The target is a G domain-containing protein from Halobacteroidaceae.

Target sequence: MTSAILIGQPNVGKTSFLINFAQYLGVGELKLLVKRPAGFTATETYKLDTASQYLTSFNSHTTKELQSIKLKLPVGKQDKVMHLVDTCGLVSGIHSKQETRQAMSQTLQQIFNSQIVLHMIDLSKLDLEEGLEKIDQELYNFLNLKTGYSILANKVDLDTQGQSLKLLHDLVDENIVFPISALYQQGFVEVKSFLLKNI

Starting nanobody, numbered sequentially along the chain: QVQLVESGGGLVQAGGSLRLSCAASGYTDSIQVMGWFRQAPGKEREGVAAMLPGLGITLYADSVKGRFTISRDKGKNTVYLQMDSLKPEDTATYYCAAVLYGGNWRSNGQWGQGTQVTVSS

All structures and effects on binding described here are computed predictions, and none has been measured experimentally.

## Design 1: L59F

In the L59F variant, predicted recognition of the target is far poorer. Leu59 in CDR2 lies against the target's Leu108, Gln109, Phe112 and Phe142, whereas the phenylalanine variant cannot be placed reliably. The ring may be too bulky for this largely hydrophobic site.

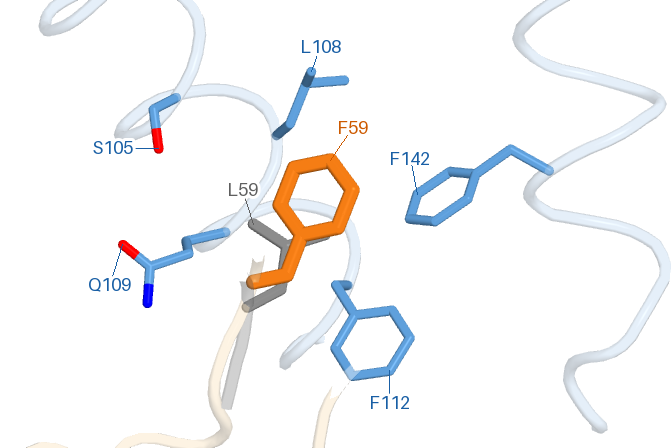
L59F, with the old side chain gray, the new one orange, and target Ser105, Leu108, Gln109, Phe112 and Phe142 blue. Here and below, any dashes link polar atoms that lie close in one sampled model; a bond that most other predictions lack is treated as absent in the text.

## Design 2: Q32S, V99G, N104S

This design combines Q32S, V99G and N104S, and predicted affinity improves. In CDR3, Val99 rests against target Asn141 and Leu145, which Gly99 only grazes, while Ser104 gains a marginal contact with target Asp170. In CDR1, Ser32 stays near target Asn141 but no longer brushes Glu138. Relief of crowding is plausible, although no substitution can be credited alone. This design becomes the parent sequence.

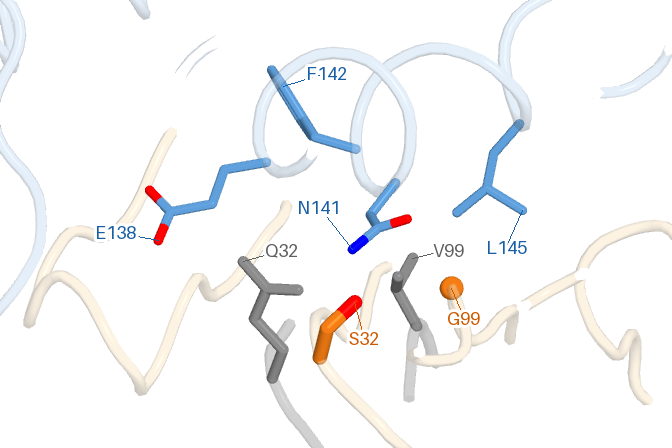
V99G and Q32S with target Glu138, Asn141, Phe142 and Leu145.

## Design 3: V33I

With V33I in place, the target is predicted to be engaged better than by the parent sequence. Either side chain at this CDR1 position meets target Phe142, but the larger isoleucine may cover the ring more fully. The binder shifts, bringing its Phe37 and Ala50 onto that ring and its Ser32 into a hydrogen bond with target Glu138, while some contacts, including Leu59's with the ring, lapse. V33I is carried forward.

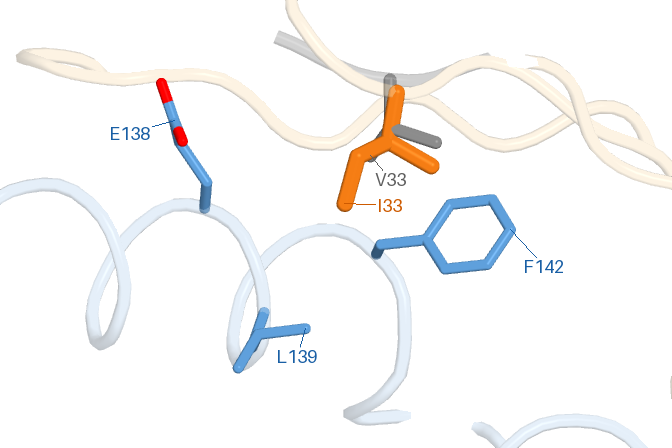
V33I with target Glu138, Leu139 and Phe142, the old binder superposed on the new pose.

## Design 4: A50L

Recognition is predicted to be poorer in the A50L variant. Leucine at this CDR2 position contacts target Phe112 and Phe142, as alanine does, but its bulk seems to displace the binder. Framework Phe37 moves from target Phe142 to Leu145, and hydrogen bonds to target Glu138 and Thr147 are lost.

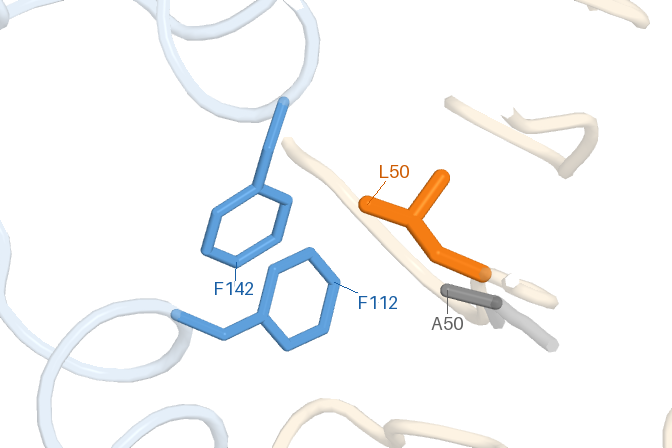
A50L with target Phe112 and Phe142.

## Design 5: G99L

The next substitution is G99L, and predicted affinity falls sharply. Gly99 skims target Glu138, Asn141 and Phe142, whereas leucine presses on Asn141. The pose changes, gaining hydrogen bonds to target Asn113 but separating binder Ser32 from target Glu138, and binder Phe37 from target Phe142 and Lys146. A side chain here probably prevents close seating.

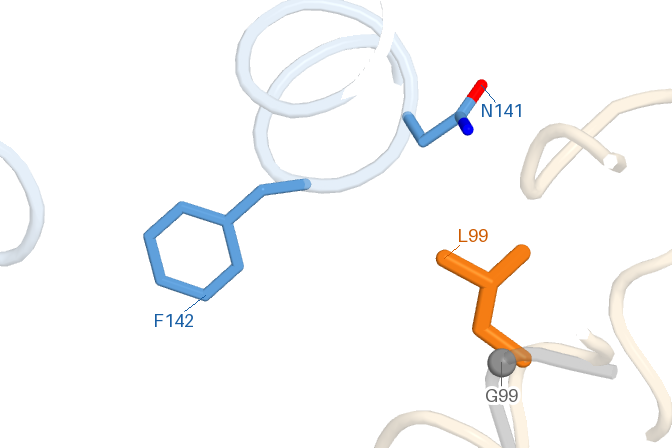
G99L with target Asn141 and Phe142, the old binder superposed on the new pose.

## Design 6: L55R

With L55R, modelled engagement is weaker than for the parent sequence. The backbone of Leu55 in CDR2 hydrogen-bonds to target Arg101, which Arg55 scarcely reaches, possibly because the positive charges repel. Binder Ala50 and Leu52 also lose their packing against target Phe142 and Leu108, respectively.

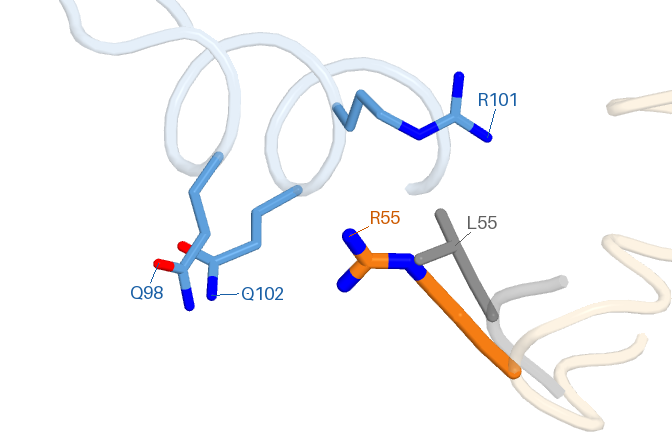
L55R with target Gln98, Arg101 and Gln102.

## Design 7: Y101R

The Y101R variant is predicted to recognize the target less well. The binder's Tyr101, in CDR3, lies along target Lys134, Gln137 and Glu138, of which arginine retains only Glu138. New backbone hydrogen bonds to target Asn113 do not compensate. A positive charge may be unwelcome beside the lysine.

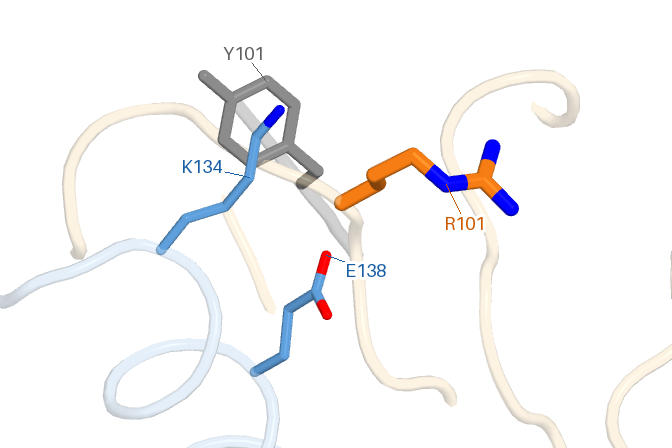
Y101R with target Lys134 and Glu138, the old binder superposed on the new pose.

## Design 8: L100S

This design introduces L100S, and computed affinity rises. Either residue at this CDR3 position hydrogen-bonds to target Asn141 through its backbone, so the contacts do not explain the gain. A small polar side chain may simply suit the polar surroundings. L100S joins the parent sequence.

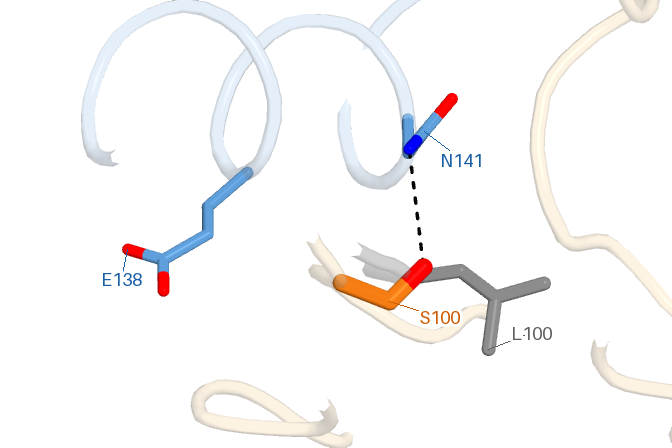
L100S with target Glu138 and Asn141.

## Design 9: A98W

With A98W in place, predicted engagement falls below that of the parent sequence. Like alanine, tryptophan at this CDR3 position only brushes target Asn141 and Phe142, and the hydrogen bond from binder Asn108 to target Asn144 disappears. The large ring adds no packing against the target and may distort the loop.

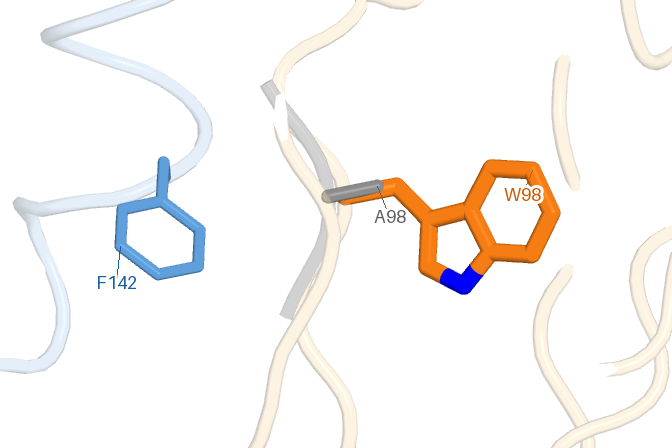
A98W with target Phe142.

## Design 10: G54D, Y101S, S107T

In the variant carrying G54D, Y101S and S107T, predicted recognition is essentially intact. Position 54 in CDR2 makes no lasting contact either way. In CDR3, Ser101 keeps only target Lys134, and Thr107 loses serine's backbone hydrogen bond to target Tyr140. Other loop bonds, to target Asn141 and Asn144, also lapse, perhaps offset by binder Trp105 engaging target Tyr140 and Val172. The parent sequence is retained.

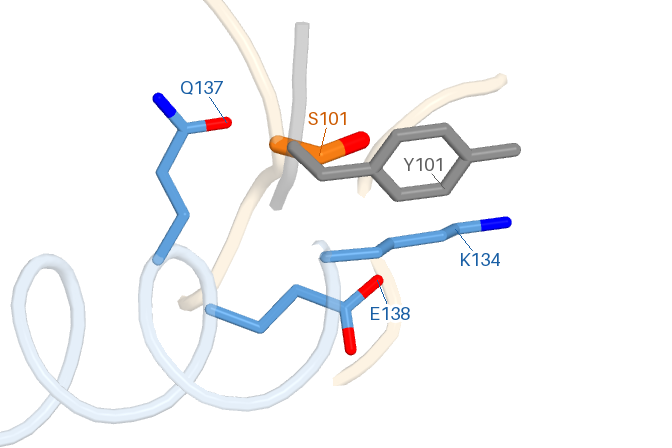
Y101S with target Lys134, Gln137 and Glu138.

## Design 11: L59I, Y101S, S107T

Here L59I accompanies Y101S and S107T, and predicted affinity is maintained. Leu59 contacts target Leu108, whereas Ile59 also reaches Ser105, Gln109 and Phe112, suggesting that an aliphatic residue of the same size fits. Meanwhile CDR3 loosens: Ser101 holds only target Lys134, and backbone bonds to target Tyr140, Asn141 and Asn144 are lost. These substitutions are not carried forward.

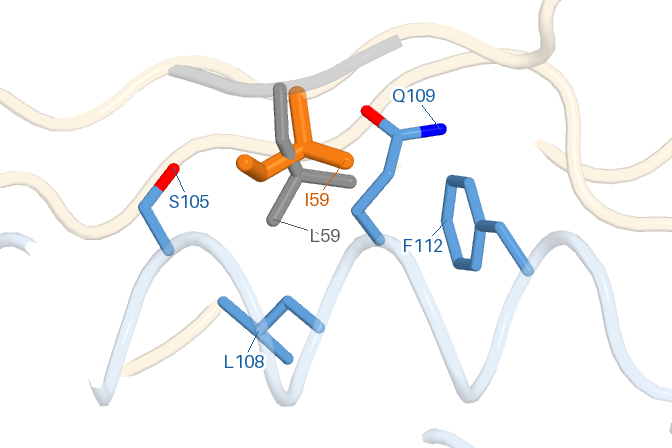
L59I with target Ser105, Leu108, Gln109 and Phe112.

## Design 12: Y101S, S107T, N108S

With Y101S, S107T and N108S, the target is expected to be engaged about as well as by the parent sequence, which is kept. Ser101 preserves the tyrosine's contacts, but binder positions 107, 108 and 110 lose backbone hydrogen bonds to target Tyr140, Asn144 and Asn141, respectively. Those bonds appear dispensable in this setting.

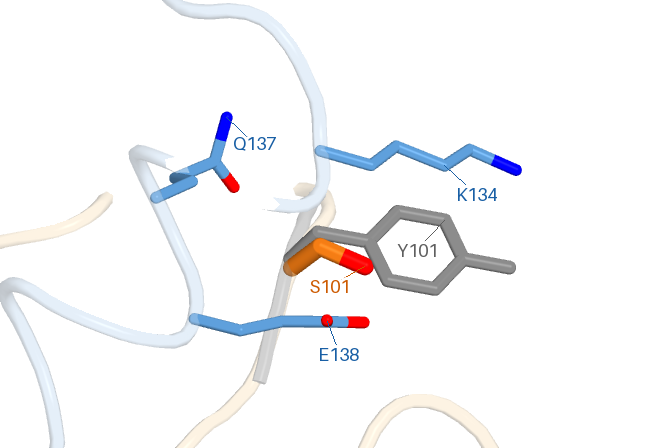
Y101S with target Lys134, Gln137 and Glu138.

## Design 13: A98G

In the A98G variant, predicted recognition is poorer. Position 98 still only grazes target Asn141 and Phe142, yet binder Asn108, Gln110 and Trp111 lose hydrogen bonds to target Asn144, Asn141 and Phe142, respectively. Together with A98W, this suggests that alanine supports the shape of CDR3, glycine being too flexible and tryptophan too large.

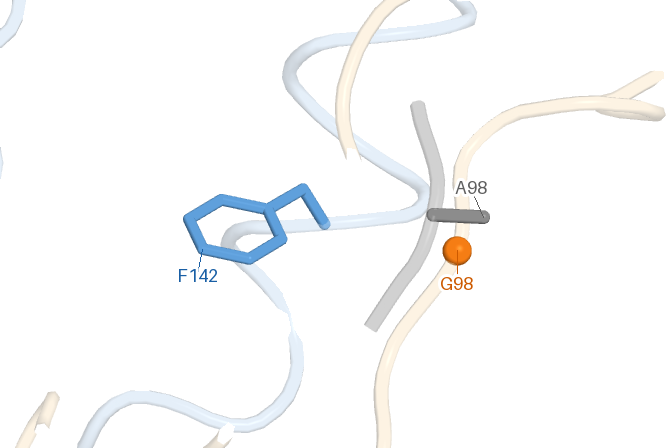
A98G with target Phe142.

## Design 14: R106K

This design carries R106K, and modelled affinity is about the same. Arg106 in CDR3 lightly touches target Asp170 and Leu171. Lys106 forms backbone-mediated hydrogen bonds with target Tyr140, His169 and Asp173, while binder Asn108 releases target Asn144. The exchange preserves charge, brings no clear benefit and is not adopted.

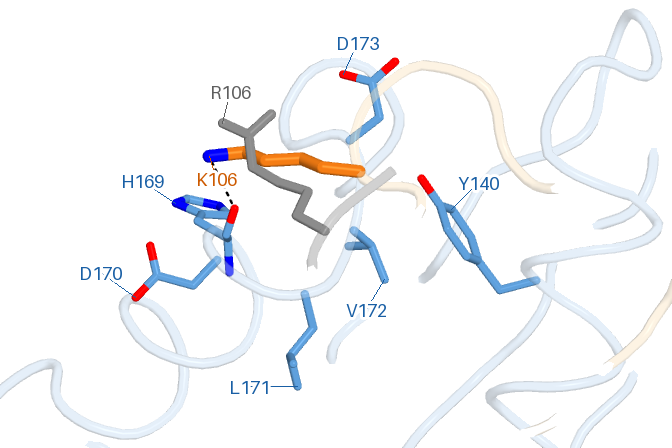
R106K with target Tyr140 and His169 through Asp173.

## Design 15: Y101S

With Y101S alone, predicted engagement roughly matches that of the parent sequence. Serine, like tyrosine, contacts target Lys134, Gln137 and Glu138, so this polar stretch of helix does not seem to require an aromatic partner. The parent sequence keeps Tyr101.

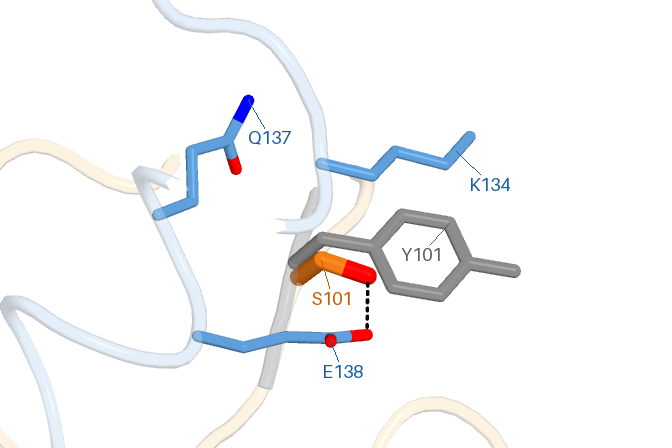
Y101S with target Lys134, Gln137 and Glu138.

## Design 16: R106T

Predicted recognition remains intact in the R106T variant. Threonine brushes target Tyr140 and Leu171 where arginine brushes Asp170 and Leu171, and binder Trp105 gains contact with target Gln137. Neither length nor positive charge appears necessary here, and the parent sequence stands.

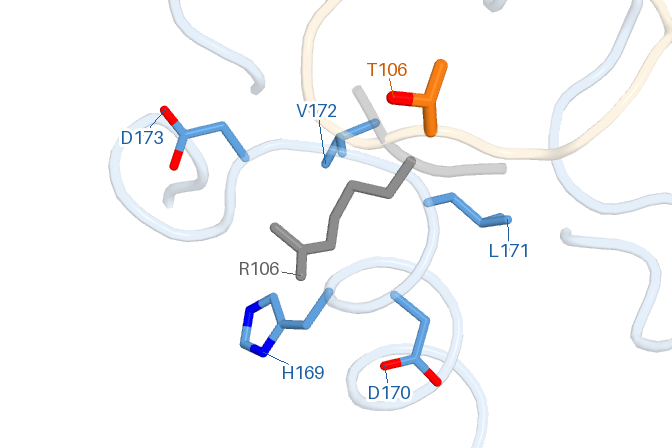
R106T with target His169 through Asp173.

## Design 17: L55N, G99P, Y101I

This design combines L55N, G99P and Y101I, and predicted affinity drops steeply. Asn55 gives up leucine's light contact with target Arg101 and Met104, and binder Ile101 makes none of tyrosine's contacts. Pro99 bears on target Asn141, which glycine only skims, and backbone bonds to target Asn141, Asn144 and Thr147 disappear. The resemblance to G99L suggests crowding, although the substitutions' effects cannot be separated.

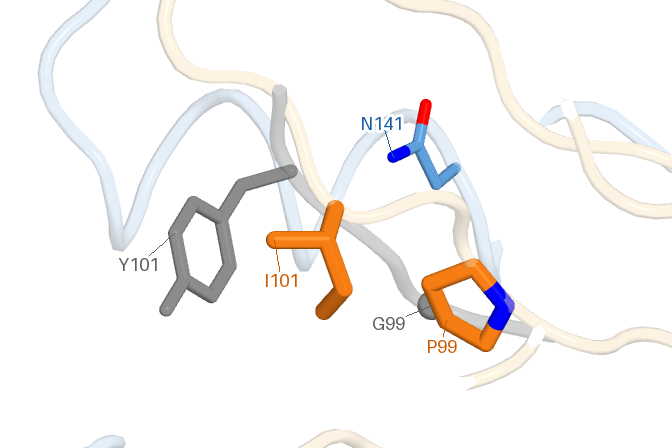
Y101I and G99P with target Asn141, the old binder superposed on the new pose.

## What the predictions favor

The best sequence is that of Design 8, which carries Q32S, V33I, V99G, L100S and N104S and is predicted to bind far better than the starting nanobody.

Final sequence: QVQLVESGGGLVQAGGSLRLSCAASGYTDSISIMGWFRQAPGKEREGVAAMLPGLGITLYADSVKGRFTISRDKGKNTVYLQMDSLKPEDTATYYCAAGSYGGSWRSNGQWGQGTQVTVSS

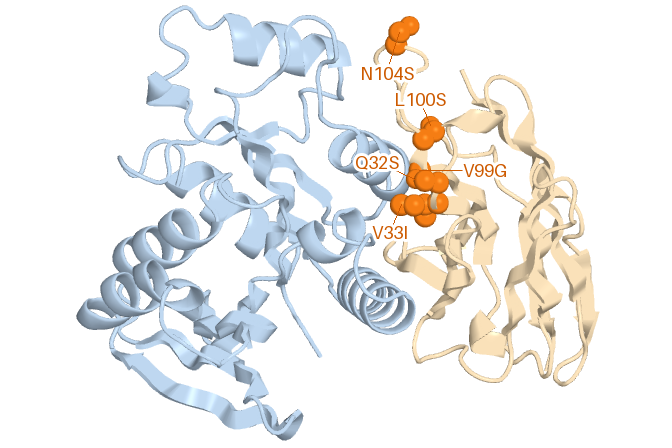
The whole complex, with the target pale blue, the binder pale orange and side chains that differ from the start as orange spheres.

The predictions favor a hydrophobic surface around target Phe142, supplied by binder Ile33, Phe37, Ala50, Ala97 and Trp111, with isoleucine preferred to valine at 33. The binder's aliphatic Leu52, Ile57 and Leu59 extend this surface along the target helix bearing Leu108. Hydrogen bonds flank it, from binder Ser32 to target Glu138, Ser100 to target Asn141, and Arg45 to target Leu145 and Thr147.

Near target Asn141, the predictions favor small binder residues: alanine at 98, glycine at 99 and serine at 100. Binder position 101 tolerates serine, and 106 accepts lysine or threonine. The predictions disfavor added bulk at binder positions 50, 59, 98 and 99, glycine at 98, and arginine at 55 or 101, where the target presents positive charges of its own.